Engineer: The target is an antibiotic biosynthesis monooxygenase from Erwiniaceae.

Target sequence: MSDKSIMVVATFAAATGKGNELYDVLNRCVAPSRLEEGNVHYDLYRSVENSDLFLFHETWKSADAIELHESQPHFQALLAGVKDLLAAPPVITKM

Starting binder: MSYEEAERRIEEIIEKVLESNSEEEVLRLAEEIKRILKELEKNGNPEYSLLFLIKILRKLGVEPEIKGGGRIFYDVNKIGRNARIVLKELLASQ

This is the structural model for those sequences.
Amino acid sequence: MSDKSIMVVATFAAATGKGNELYDVLNRCVAPSRLEEGNVHYDLYRSVENSDLFLFHETWKSADAIELHESQPHFQALLAGVKDLLAAPPVITKM
Amino acid sequence: MSYEEAERRIEEIIEKVLESNSEEEVLRLAEEIKRILKELEKNGNPEYSLLFLIKILRKLGVEPEIKGGGRIFYDVNKIGRNARIVLKELLASQ
Repeated sequence: MSDKSIMVVATFAAATGKGNELYDVLNRCVAPSRLEEGNVHYDLYRSVENSDLFLFHETWKSADAIELHESQPHFQALLAGVKDLLAAPPVITKM
Repeated sequence: MSYEEAERRIEEIIEKVLESNSEEEVLRLAEEIKRILKELEKNGNPEYSLLFLIKILRKLGVEPEIKGGGRIFYDVNKIGRNARIVLKELLASQ
């Protein structure tokens, strides 16, 4: 059985007035994540209609690649950095 | 100001943004775009601001995409540094 890549969509909503702060925290994670061997792509999007709304669109080579990603300092910095910036918990879908 | 005049003015401003070496100049240019967008909203259809933001993204080299349940998104990293600064200022609550 071959390993199958996994697509991740993660939506983040900033608390009122925190959109640009959230942008900075989320965007710091992009370049280091793209350097991970298990990463196929790691893209951050911002909504045109609602500038407090952000979306990560990612593809990873395997579930093990995602586990390794979640152990990285840049991922831990993202978790710490968003703590007081969000209006609601992130919505994460793995496919 | 007319839609066509606004489009012409914004295109000229974006050319200056893409050529600038000064963050301070880029922020001033972003404020000029914001003033034009506010004038269009005051004098016309409120959807003009969204349409112009889409045009601005395209002029900055990024095609907006429909994602997340039908909302319009753009990739924050497919544009240059100056354009990124402008879009952060345009999209800040104001």

Analyst: All structures and binding outcomes here are computed predictions, with no laboratory measurement behind them.

Engineer: The first variant combines L27→E and I72→L in the binder. L27, in helix 2, has no lasting contact with the target. I72, in strand 2, lies against target V48 and E49 and makes backbone hydrogen bonds to both. How does it fare?

Analyst: It ranks higher and becomes the parent, the design on which further substitutions are made. L72 keeps the same contacts, and E27 stays clear of the target. Leucine may fit a little better, or glutamate may suit helix 2, but the contacts cannot tell us which.

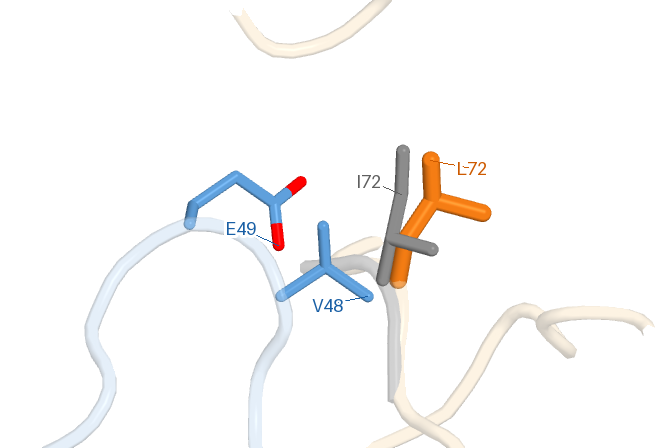
Binder I72→L beside target V48 and E49, with the old side chain gray, the new one orange and target residues blue. Dashes in these pictures mark polar contacts in a single prediction; a bond that most other predictions lack is treated as absent in the text.

Engineer: What about L72→E, at that same contact with target V48 and E49?

Analyst: That ranks far lower, with no reliable bound arrangement predicted. Glutamate probably makes a poor partner for the nonpolar target V48, and it would bring negative charge close to target E49.

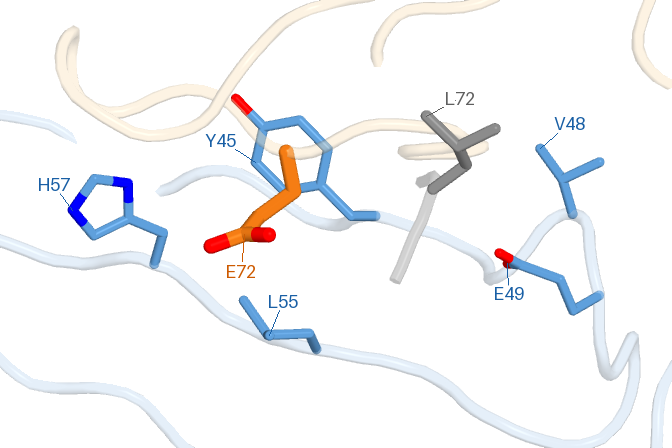
Binder L72→E overlaid on the parent's pose, with target Y45, V48, E49, L55 and H57.

Engineer: Binder A92 sits in a loop and only grazes target N20. What does A92→E do?

Analyst: It is predicted to be tolerated, ranking about level, so the parent keeps alanine. The longer glutamate does rest against target N20, but an added contact need not bring a gain.

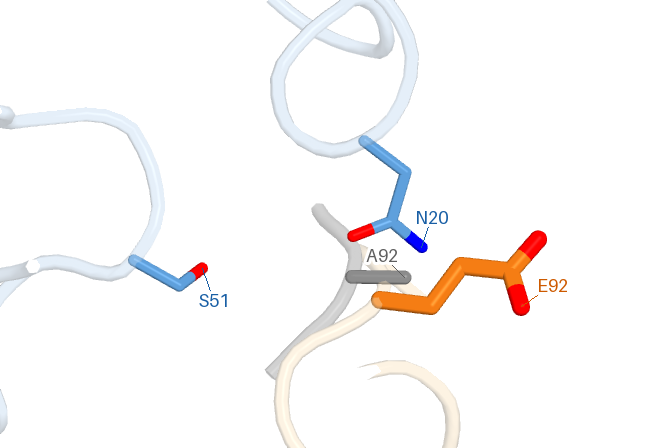
Binder A92→E with target N20 and S51.

Engineer: And P46→G, in a binder loop that makes no consistent contact with the target?

Analyst: This one is predicted to be advantageous, and G46 joins the parent. Glycine makes no regular contact either, so the interface offers no explanation. Its greater backbone freedom may let the binder's loop settle more easily.

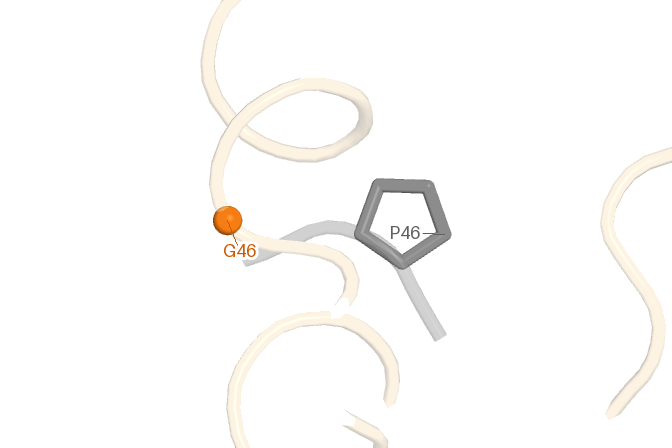
Binder P46→G, with the old binder overlaid on the new pose and no target residue near enough to draw.

Engineer: Suppose strand 2 takes both L72→K and Y74→M. Binder L72 meets target V48 and E49, while Y74 leans on target R46 and pairs with its backbone.

Analyst: The variant ranks far lower and has no dependable placement on the target. Either substitution could be responsible. Still, both charges at binder position 72 now appear in much poorer variants, which suggests a need for nonpolar packing there, even with an acidic neighbor.

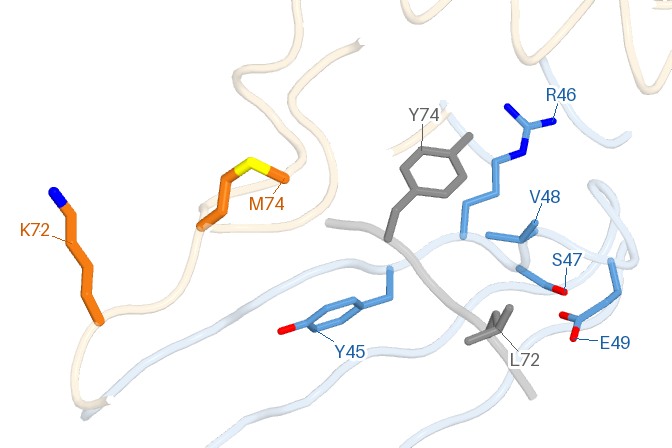
Binder L72→K and Y74→M overlaid on the parent's pose, with target Y45, R46, S47, V48 and E49.

Engineer: In strand 1, binder K67 lies across target Y45 and L55 and hydrogen-bonds to target H57. How does K67→N compare?

Analyst: It is predicted to be severely damaging, leaving the binding mode uncertain. Lysine offers a long, flexible hydrocarbon stem as well as a charged tip. Asparagine is probably too short and polar to cover the same surface.

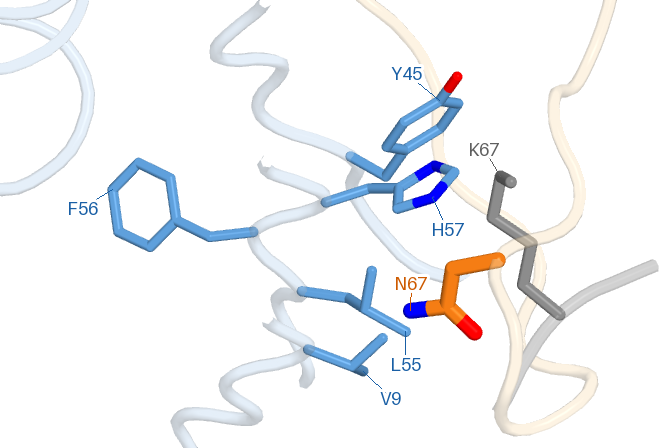
Binder K67→N overlaid on the parent's pose, with target V9, Y45, L55, F56 and H57.

Engineer: Take binder L53→Y with F73→Y. L53, in helix 3, touches target V48. F73, in strand 2, nestles among target Y45, R46, S47, L53, F54 and L55.

Analyst: Together they rank far lower, and no convincing complex emerges. A hydroxyl on binder residue 73 could be buried without a hydrogen-bond partner, or a ring at binder position 53 could crowd target V48. The pair leaves both explanations open.

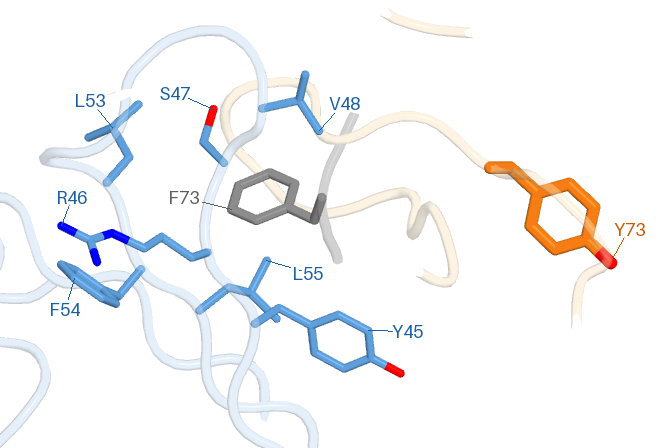
Binder F73→Y overlaid on the parent's pose, with target Y45, R46, S47, V48, L53, F54 and L55.

Engineer: What happens with K67→Y and N77→A? Binder K67 contacts target Y45, L55 and H57, and the loop residue N77 hydrogen-bonds to target N27.

Analyst: The prediction is strongly damaging, with no trustworthy docking position. A rigid ring may not follow lysine's path, and alanine cannot make asparagine's side-chain hydrogen bond. Neither is isolated here, so the parent simply keeps both residues.

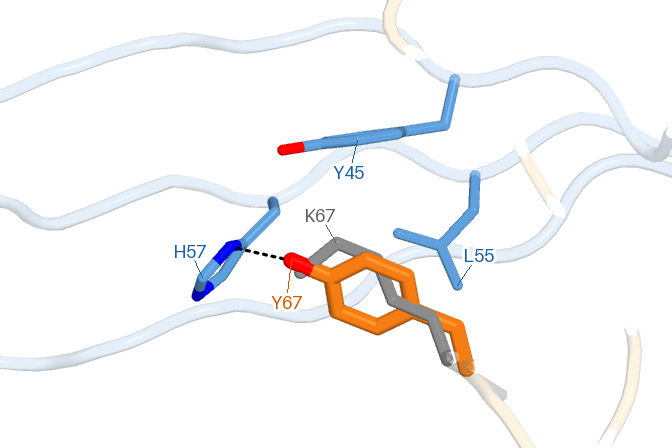
Binder K67→Y with target Y45, L55 and H57.

Engineer: Consider binder E65→Y, D75→N and L91→Y together. E65, in strand 1, just brushes target Y45. D75, in strand 2, rests on that tyrosine, close to the like charge of target D43. L91, in helix 4, touches target S51 and makes a backbone hydrogen bond with it.

Analyst: This variant ranks higher, and all three substitutions carry forward. Y65 spreads over target Y45, L55 and H57. N75 stays against Y45 and hydrogen-bonds to target D43, while Y91 shifts to target V48 and E49. Elsewhere, binder Y74 gains target S47 and V48, and binder L87 also reaches V48. Binder K67 gives up Y45 and its bond to H57, so that bond seems dispensable in this setting.

Broader aromatic packing and relief of charge repulsion are both plausible reasons, but no single substitution can take the credit.

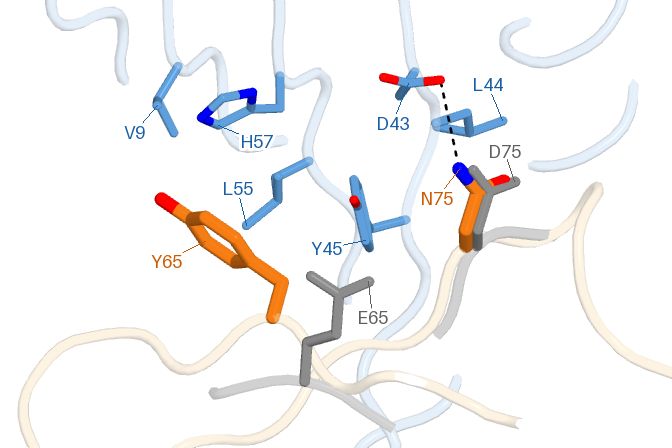
Binder D75→N and E65→Y with target V9, D43, L44, Y45, L55 and H57.

Engineer: Does S93→N matter? That serine is in the binder's tail, without a settled target contact.

Analyst: It is predicted to be tolerated, with essentially no change in rank, and the parent retains serine. Asparagine also stays off the target, as might be expected of a small polar swap outside the interface.

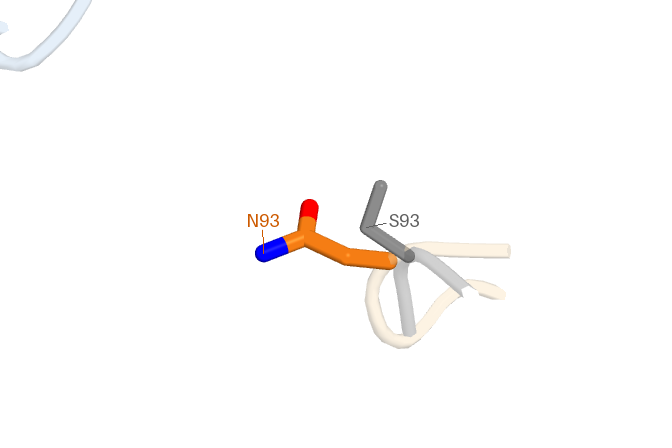
Binder S93→N, with no target residue close enough to show.

Engineer: Binder P64 is a loop residue just before strand 1, with no persistent target contact. What about P64→A?

Analyst: It ranks far lower, and the complex can no longer be placed with confidence. Direct contacts do not explain this. Proline restricts the backbone, so it may hold the neighboring Y65 and its strand in position.

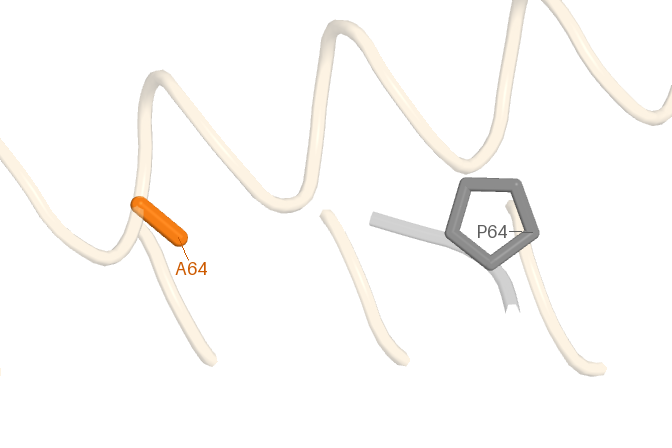
Binder P64→A overlaid on the parent's pose, with no target residue within drawing range.

Engineer: In helix 4, binder L87 now sits against target V48. How does L87→I do?

Analyst: Isoleucine is predicted to be advantageous and enters the parent. It keeps the V48 contact, while binder Y74 loses touch with target S47. Since size and nonpolar character are unchanged, the gain may come from a branching pattern that fits the valine better.

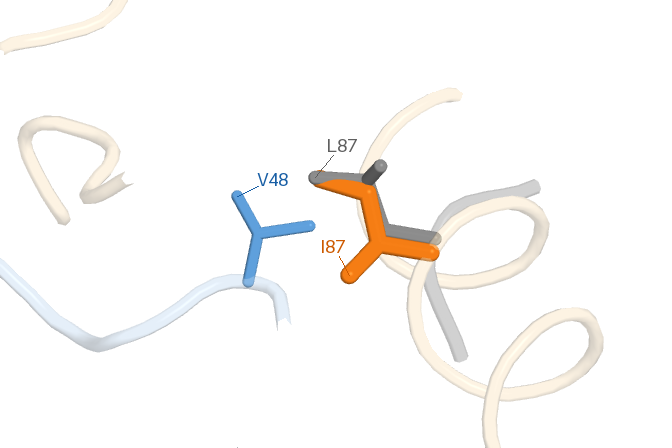
Binder L87→I beside target V48.

Engineer: And L60→F in binder helix 3, where the leucine does not regularly meet the target?

Analyst: That is predicted to be very damaging. F60 also stays away from the target, and binder Y74 regains target S47, which hardly explains such a drop. The larger ring may disturb the binder's own packing.

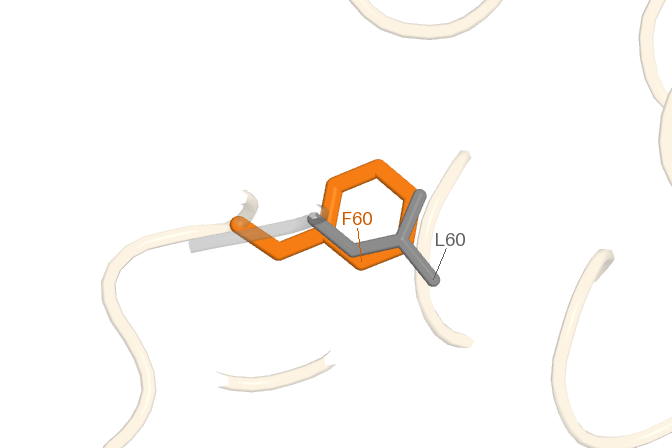
Binder L60→F, with no target residue near enough to appear.

Engineer: Try binder G70→N with V76→P. G70, in strand 2, skims target E49. V76, in the loop after that strand, contacts target Y23, L44, Y45 and R46 and pairs with the L44 backbone.

Analyst: The pair ranks lower, so the parent stands. N70 still only skims E49. P76 keeps Y23, Y45 and R46 but loses L44, including the backbone hydrogen bond. Binder N77 gains a bond to target Y23, and binder Y74 touches target S47. Proline has no backbone NH to donate, so shortened strand pairing is a likely cause, although N70 may contribute.

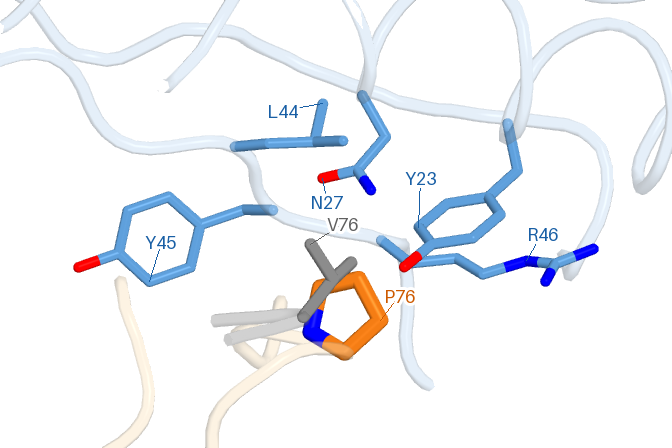
Binder V76→P with target Y23, N27, L44, Y45 and R46.

Engineer: Back at the helix 4 contact with target V48, what does binder I87→Y give?

Analyst: A far lower rank, and no credible bound pose. Leucine and isoleucine both fit here, so the space probably suits a medium aliphatic side chain better than a long ring with a polar tip.

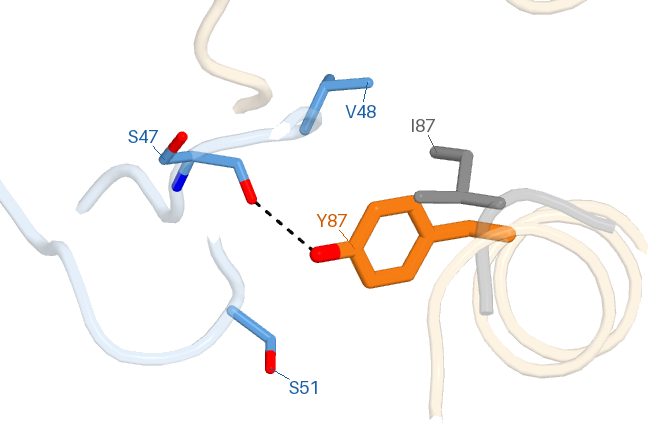
Binder I87→Y with target S47, V48 and S51.

Engineer: Binder Y91 lies against target V48 and E49. What if Y91→L restores the original residue?

Analyst: The reversal is predicted to be highly damaging. Leucine still reaches both target residues, but binder I87 loses V48. Tyrosine may help seat helix 4 so that both positions engage. Earlier parents had leucine here, so this shows tyrosine's value in the present design, without settling its share of the earlier gain.

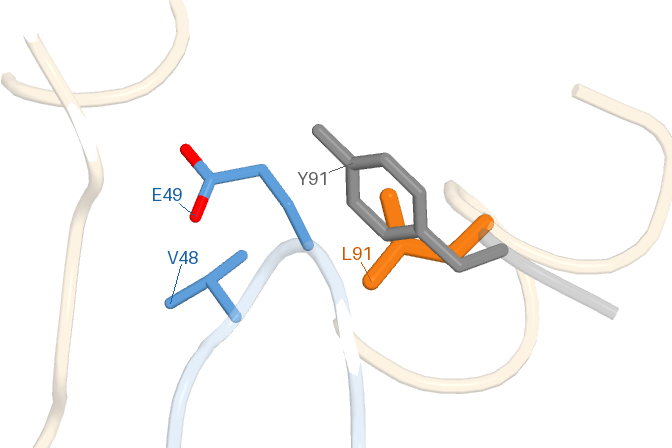
Binder Y91→L with target V48 and E49.

Engineer: How about binder L57→K, R71→E and N75→E? L57, in helix 3, touches target V48. In strand 2, R71 lightly contacts target E49 and L53, and N75 rests on target Y45.

Analyst: The combination ranks far lower, with the binding mode unresolved. K57 would put charge by the nonpolar V48, while E71 and E75 would add acids near target E49 and D43. Any of these could be responsible.

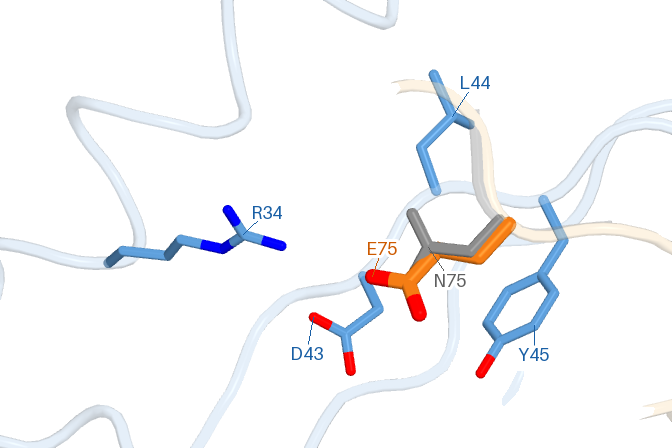
Binder N75→E with target R34, D43, L44 and Y45.

Engineer: Take binder Y65→F, F73→L and Y91→F. Y65 covers target Y45, L55 and H57, F73 spans target Y45 to S47 and L53 to L55, and Y91 meets target V48 and E49.

Analyst: These are predicted to be strongly damaging together. F65 loses target L55, L73 loses target L53 and F54, and F91 keeps its partners. The smaller side chain at 73 probably leaves its site underfilled, though the missing tyrosine hydroxyls could matter too.

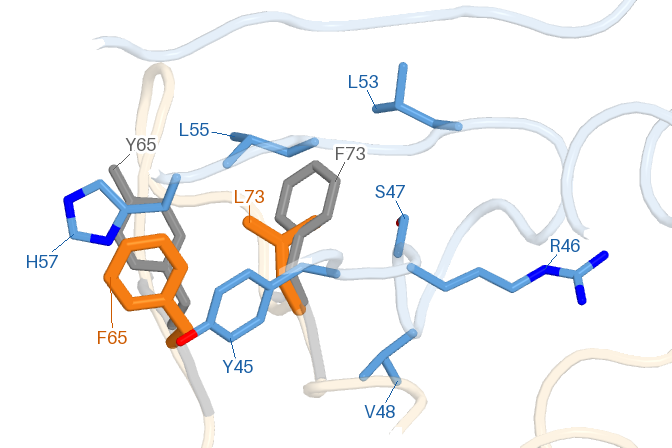
Binder F73→L and Y65→F with target Y45, R46, S47, V48, L53, L55 and H57.

Engineer: Which design comes out best overall?

Analyst: The parent carrying L27→E, P46→G, E65→Y, I72→L, D75→N, L87→I and L91→Y. It ranks far higher than the start, and its interface is confidently predicted.

Final binder: MSYEEAERRIEEIIEKVLESNSEEEVERLAEEIKRILKELEKNGNGEYSLLFLIKILRKLGVEPYIKGGGRLFYNVNKIGRNARIVIKELYASQ

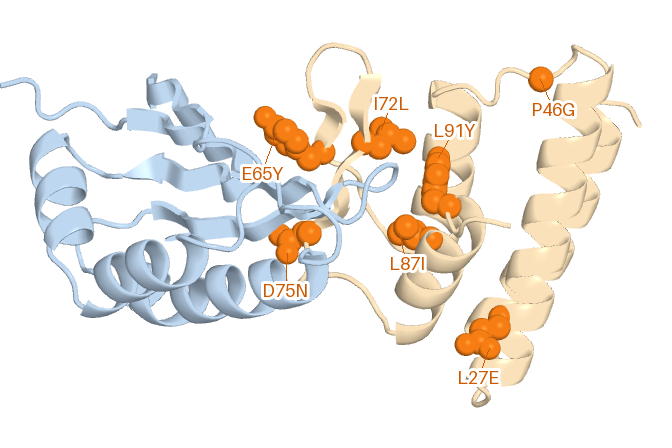
The whole final complex, with the target pale blue, the binder pale orange and side chains that differ from the start as orange spheres.

Engineer: So what does this target want from a binder?

Analyst: The predictions favor a strand that pairs with the target's backbone, with binder L72, Y74 and V76 bonding to target V48, R46 and L44, respectively. Beside it, they favor broad side-chain coverage around target Y45 and L55, from phenylalanine at binder 73, tyrosine at 65 and a long lysine at 67. Neutral asparagine at 75 appears to suit the neighborhood of target D43.

Target V48 is the other focus, surrounded by the binder's aliphatic L57, L72 and I87 and the rings of Y74 and Y91. The predictions argue against glutamate at binder 72, asparagine at 67, tyrosine at 87 and leucine at 91. Combined substitutions add more tentative warnings against charge at 57, acids at 71 and 75, proline at 76 and replacing F73. Away from the interface, the predictions favor glycine at binder 46 and keeping L60 and P64, probably because they support the shape that presents these side chains.